# A nanobody interface with the toxin RelE

The target is the addiction module toxin RelE from the Parcubacteria group.

Target sequence: MTLWHIEFSEEAENDVESLDKAIRKRVFNTLERLETHFDDMVPMPLGGLWKGFFKLRVGDWRIIHKVRTIENVLMIHYIDRGDKIYKRKK

Starting nanobody, numbered sequentially along its chain: QVQLVESGGGLVQPRGSLRLSCAASGFIDLIYYVSWYRQAPGKEREMVSTIYFPSGGTNYSDSVKGRFTISRDNAKNTVYLHMNSLKPEDTAVYYCNALTGRGSPWGQGTQVTVSS

Computed backbone of the complex, before any changes:
């Protein structure tokens, strides 16, 4: 089993800080599952302007992330509502 | 923000025990996990143990598994590292680190020395 660890981009830090408490807890639970079971998960790749990124769903929210395979890092780029995520800068 | 302060280090004989504390203050809801790391002289800093705040789940390096226990006291916002069956190779400065929604702060470290 490969040990993965999560890092937050500057934007993702701001996103986490802005979430209400209940949503943040759900997001953190989902991040823990991603980090500890990554080898067992099937990522959902994004296309178009977001090529190279992946998404996870938490209710109406999306976690946009990128995989740095050499470092075994899961870089969390954005956490936002699904109807807003494509308005963010890549 | 989140601040971390370690305490509980000291000098101990082999097969002895110590409890390290990592007291967290500030906006605790932003903490995703807390980890203990250690760094011995001339060596790279290495992960010792992690506790995830969402589930309370724990992880240990192979070198300490079965001897060390990480735990959390939610009322005091403090993470503990209970170290048992200490060996001279456990001698190091021990640091706590948190991954948060506002950076990854480190404590200043606490020295653990295991000597015969």
């Amino acid at each position: 089993m490969t040990l993965w660890h999560i890092e937050f981009s500057e934007e993702a830090e701001n996103d986490v800080e802005s979430l209400d408490k209940a949503i943040r807890k759900r997001v953190f639970n989902t991040l823990e599952r991603l980090e500890t079971h990554f080898d067992d998960m099937v990522p959902m790749p994004l296309g178009g302007l977001w090529k190279g990124f992946f998404k996870l769903r938490v209710g109406d929210w999306r976690i946009i992330h990128k995989v740095r395979t050499i470092e075994n890092v899961l870089m969390i780029h954005y956490i936002d509502r699904g109807d807003k995520i494509y308005k963010r800068k890549k | 923000q989140v601040q971390l302060v370690e305490s509980g280090g000291g000098l101990v004989q082999p097969r002895g025990s110590l409890r390290l504390s990592c007291a967290a203050s500030g906006f605790i809801d932003l903490i995703y996990y807390v980890s203990w790391y250690r760094q011995a002289p001339g060596k790279e800093r290495e992960m010792v143990s992690t506790i995830y705040f969402p589930s309370g789940g724990t992880n240990y390096s192979d070198s300490v598994k079965g001897r060390f226990t990480i735990s959390r006291d939610n009322a005091k916002n403090t993470v503990y590292l209970h170290m048992n069956s200490l060996k001279p190779e456990d001698t190091a400065v021990y640091y706590c680190n948190a991954l948060t929604g506002r950076g990854s702060p480190w404590g200043q470290g606490t020295q653990v020395t295991v000597s015969s």

All structures and outcomes described here are model predictions, and none is an experimental measurement.

## CDR1 and CDR3

The first trial makes the CDR1 replacements L30Y and Y32S in the starting design, which serves as the initial reference. L30 lies against target E17 and R24. Y32 contacts target I6, F28, L31 and E32, with hydrogen bonds to E35 and the backbone of L31 and E32. The pair is expected to reduce affinity sharply, and no reliable binding geometry emerges. Serine probably leaves the ring's hydrophobic site unfilled, although the larger residue at position 30 may contribute.

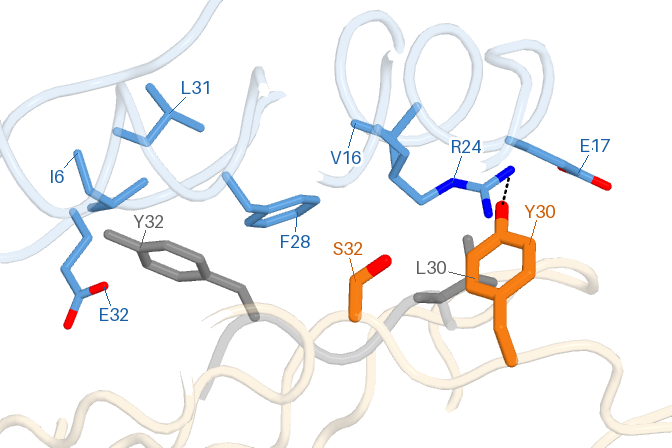
Y32S and L30Y near target I6, R24, F28 and L31, with old side chains in gray, new ones in orange and target residues in blue. In every panel, a dashed line is a polar contact in that particular model; the text counts only contacts that most of the models share.

Trial 2 makes the single replacement T100S in CDR3, where threonine only grazes target F8 and E13. It is predicted to boost binding greatly and becomes the reference. Serine is just as peripheral, but binder Y32 now reaches target F8, L99 reaches E7, and Y33 hydrogen-bonds to the I6 backbone. CDR2 gives up its contact with target N29 and a backbone bond to E32. Removing a methyl group may let the loops settle closer to the target's strand.

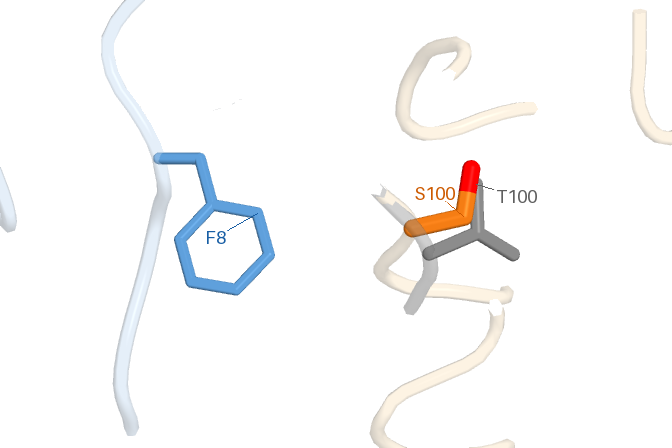
T100S beside target F8.

In trial 3, CDR3 receives L99H and R102K. L99 rests on target strand residues I6, E7 and F8, while R102 forms a salt bridge with helical E17. The variant underperforms badly in silico. Lysine keeps the bridge and adds contacts with target E13 and N14, whereas histidine makes only a hydrogen bond to the I6 backbone. Binder Y33 and G103 also lose their hydrogen bonds. Lost nonpolar contact along the strand is a plausible cause, though neither replacement is isolated.

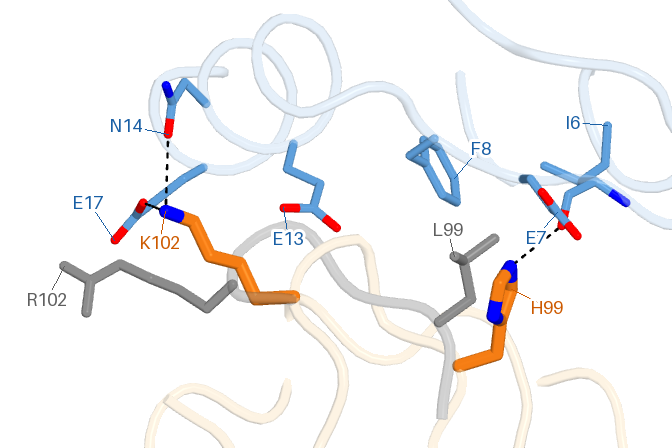
L99H and R102K with target I6, E7, F8, E13, N14 and E17.

Trial 4 alters the same strand contact and E17 salt bridge with L99I and R102N. It comes out far behind in the prediction, with no dependable arrangement of the complex. Asparagine cannot supply the positive charge, and isoleucine branches closer to the backbone than leucine, so either could disturb the fit.

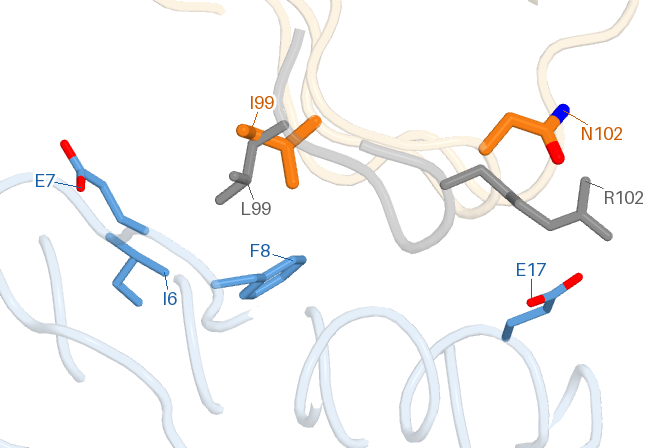
L99I and R102N laid onto the reference pose, near target I6, E7, F8 and E17.

Trial 5 combines D29Q in CDR1 with G103R in CDR3. In the reference, these positions make backbone hydrogen bonds to target R24 and E13, respectively. The combination is predicted to diminish binding. Glutamine merely brushes R24, arginine finds no stable partner, and binder Y33 loses its bond to the strand, although R102 gains contact with target F8. The original residues may better support the loop shapes that these bonds require.

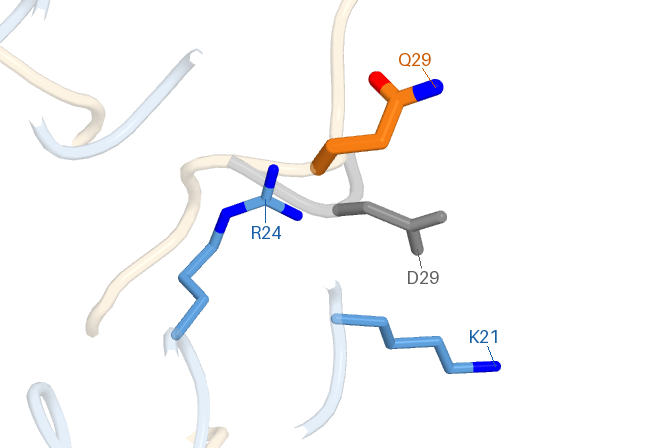
D29Q near target K21 and R24.

Y32H and S100N make up trial 6. Y32 occupies the patch around target I6, F8, F28 and L31, while S100 sits lightly against F8 and E13. A large reduction in affinity is expected, and the binder has no trustworthy placement. Histidine may be too polar for the patch, and asparagine may crowd a position where serine is preferred to threonine.

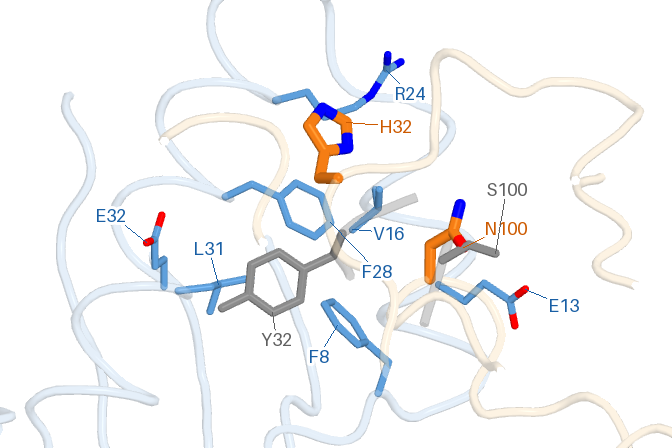
Y32H and S100N among target F8, E13, F28, L31 and E32.

## The aromatic contacts and their neighbours

Trial 7 removes the hydroxyl from two tyrosines through Y32F and Y52F. Besides filling its patch, Y32 hydrogen-bonds to target E35 and the helix backbone. Y52, in CDR2, lies along target E32, E35 and T36 and also bonds to E35. The variant outperforms the reference in silico and takes its place. Both phenylalanines retain the ring contacts without the hydrogen bonds. The rings therefore seem to matter most, perhaps because a buried hydroxyl does not always repay the cost of shedding water.

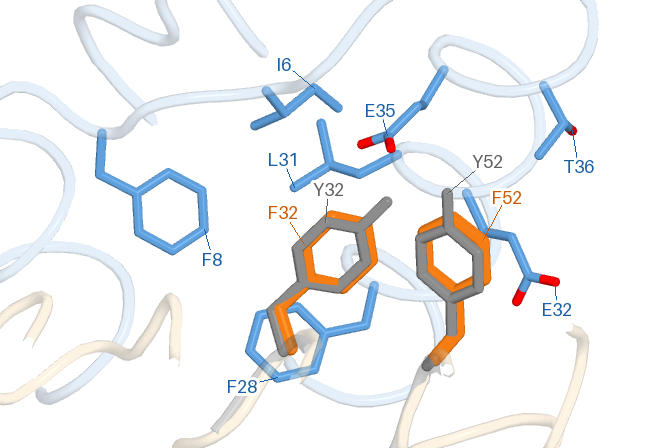
Y32F and Y52F against target I6, F8, F28, L31, E32, E35 and T36.

Trial 8 pairs L99I with S104A. L99 spans target I6, E7 and F8, and S104 has only a faint contact with E13. Binding is predicted to diminish substantially. Isoleucine retains F8 alone, alanine has no lasting contact, and binder D29 loses its bond to target R24. The shrunken strand contact suggests that position 99 needs leucine's shape as well as its hydrophobicity, though S104A may share responsibility.

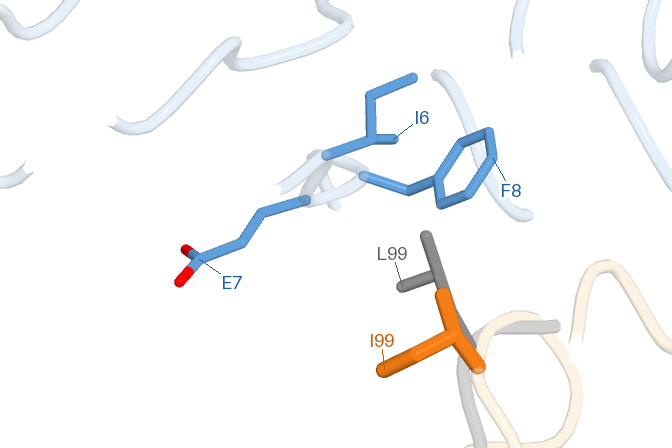
L99I beside target I6, E7 and F8.

Trial 9 turns to CDR2 with F52N and P54E. F52 covers target E32, E35 and T36, and P54 touches F28. This design falls well behind in the prediction. Asparagine contacts and hydrogen-bonds to E32 but leaves E35 and T36, while glutamate meets target K25 instead of F28, without a salt bridge. The polar contacts, including a new bond from binder Y33 to E35, apparently cannot make up for the lost nonpolar surface.

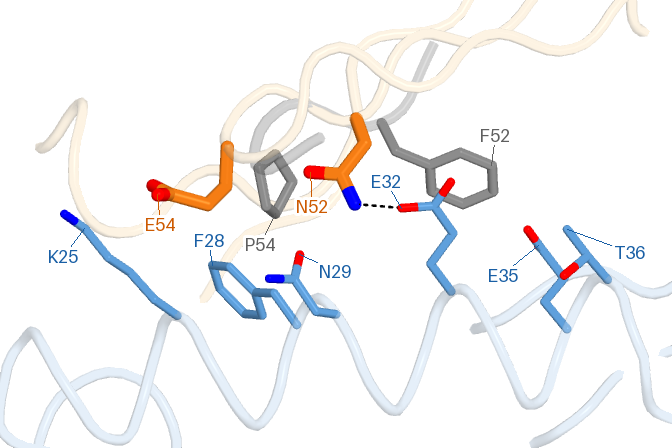
F52N and P54E near target K25, F28, E32, E35 and T36.

In trial 10, G101Y places a ring where the CDR3 glycine skims target F8, E13, N14, V16 and E17. The replacement is expected to reduce affinity severely, and no credible docked structure results. The loop probably passes too close to the target to admit a large side chain, or needs a backbone conformation that favors glycine.

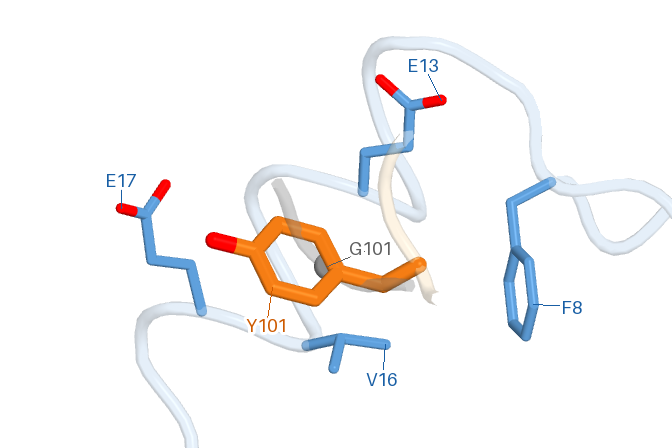
G101Y with target F8, E13, V16 and E17.

## Contacts along the helices and strand

Trial 11 introduces Y33R in CDR1 and P54V in CDR2. Y33 hydrogen-bonds to the backbone of target I6, and P54 rests against F28. Together they are expected to enhance affinity, and both pass into the reference. Arginine preserves the I6 bond and adds a salt bridge with target E35, while valine keeps F28 and extends to K25. Charge complementarity and broader nonpolar contact could each account for the gain.

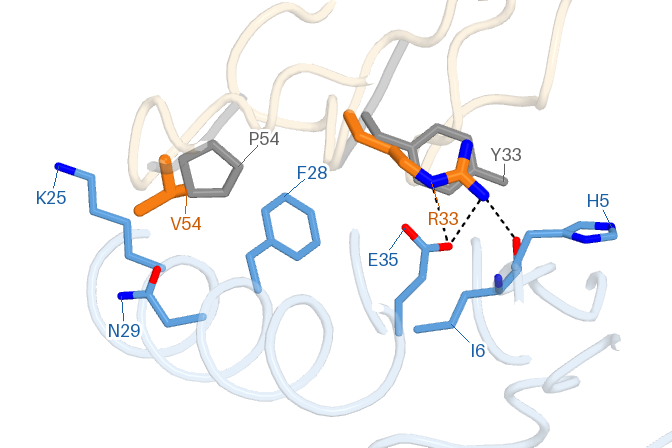
Y33R and P54V with target I6, K25, F28 and E35.

Trial 12 makes R33Y and R102Y, at the arginines that pair with target E35 and E17. The variant underperforms in silico. Y33 still bonds to the I6 backbone and Y102 still touches E17, but both salt bridges disappear. This suggests that the acidic sites favor a positive partner, without showing which bridge matters more.

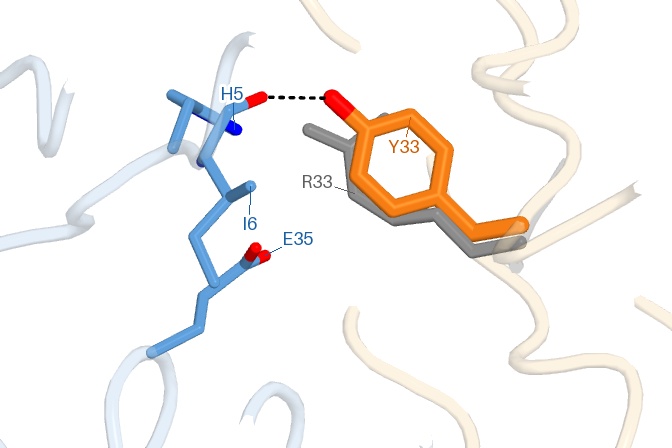
R33Y near target H5, I6 and E35.

Trial 13 combines L30H, at the contact with target E17 and R24, and F52Y, at the contact with E32, E35 and T36. Predicted binding is essentially unchanged, and the reference stays. Both residues keep their partners, and tyrosine restores a hydrogen bond to E35. Binder D29 shifts its salt bridge from target K21 to R24, and L99 loses E7. Unless opposing effects cancel, position 30 tolerates histidine and the hydroxyl at 52 matters little.

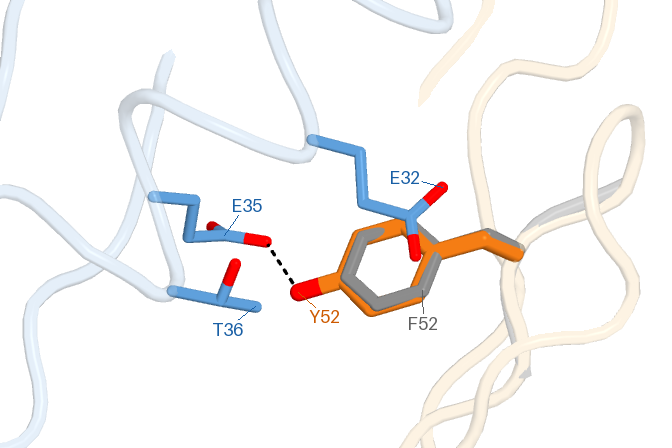
F52Y against target E32, E35 and T36.

G101L and S104H follow in trial 14. G101 lies lightly over target F8 and the helix from E13 to E17, and S104 grazes E13. The pair comes out behind in the prediction. Histidine remains marginal, while leucine engages target F8, V16, E17 and F28. However, binder L30 loses target R24, F32 loses F8, and R33 loses its bond to I6. Bulk at 101 may displace CDR1, which would also fit the result with tyrosine.

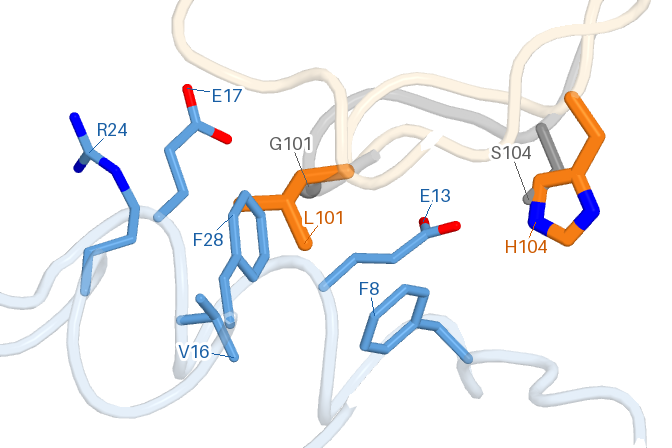
G101L and S104H among target F8, E13, V16, E17 and F28.

Trial 15 tests S104N alone, at the serine's weak contact with target E13. The variant performs on a par with the reference in silico and is not adopted. Asparagine is equally distant from E13, consistent with a position at the rim of the interface.

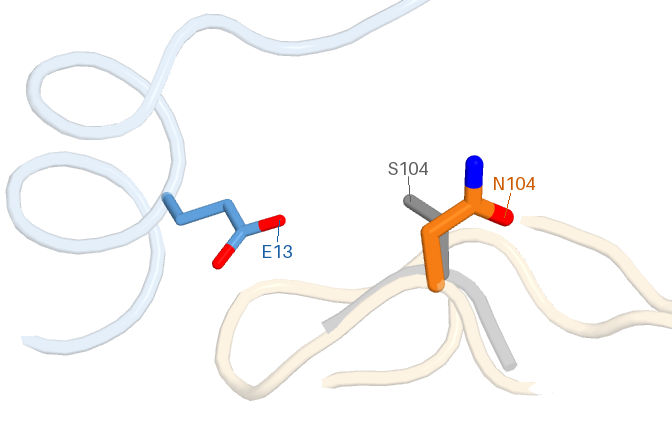
S104N beside target E13.

Trial 16 makes F32S and L99F. F32 contacts target I6, F8, F28, L31 and E32, and L99 adjoins it on I6, E7 and F8. These replacements are predicted to diminish binding markedly. Serine retains only F28, and phenylalanine keeps I6 and F8 but loses E7. Binder R33 also loses its bond to I6, and F52 its contact with E35. A ring at 99 apparently cannot substitute for the one removed from 32.

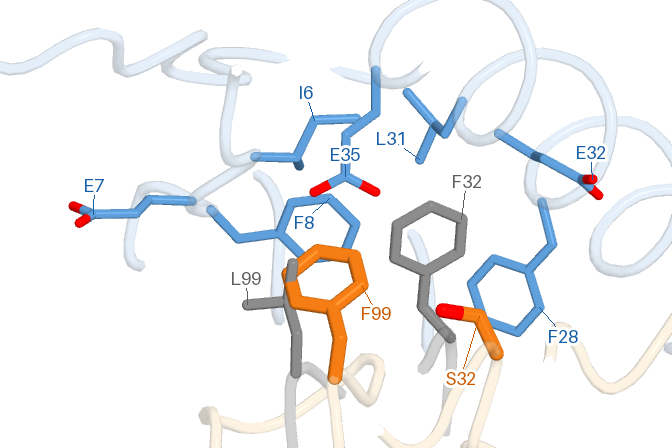
F32S and L99F with target I6, E7, F8, F28, L31 and E32.

## The interface as a whole

The best design is that of trial 11, carrying Y32F, Y33R, Y52F, P54V and T100S. It far outperforms the starting nanobody in silico, and its interface is predicted with confidence.

Final sequence: QVQLVESGGGLVQPRGSLRLSCAASGFIDLIFRVSWYRQAPGKEREMVSTIFFVSGGTNYSDSVKGRFTISRDNAKNTVYLHMNSLKPEDTAVYYCNALSGRGSPWGQGTQVTVSS

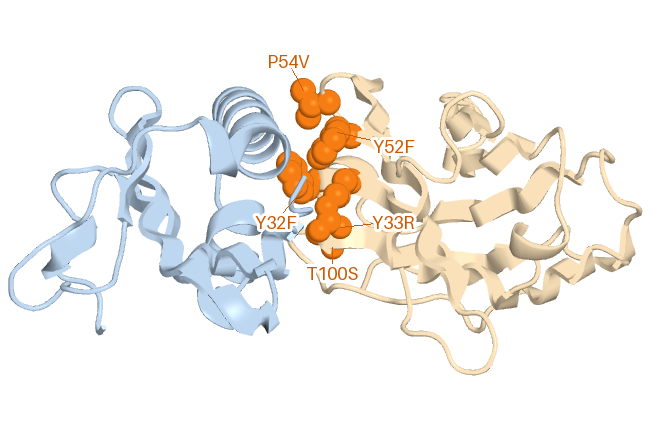
The final complex, with the target in pale blue, the binder in pale orange and side chains that differ from the start as orange spheres.

The predictions favor a hydrophobic center, with binder F32 in the patch formed by target I6, F8, F28 and L31, and L99 along the adjacent strand. CDR2 is best served by an aromatic ring at 52, over target E32, E35 and T36, and a compact nonpolar residue such as valine at 54, against F28.

Around this center, the favored design matches charges: binder R33 with target E35, R102 with E17, and D29 with K21. CDR3 fares best with small residues, namely serine at 100 and glycine at 101 and 103, whereas positions 30 and 104 appear to allow some variation.

The changes to avoid are bulk at 101 and, on the evidence of paired replacements, small or strongly polar residues at 32 and 52, departures from leucine at 99, and loss of the arginines facing the target's glutamates.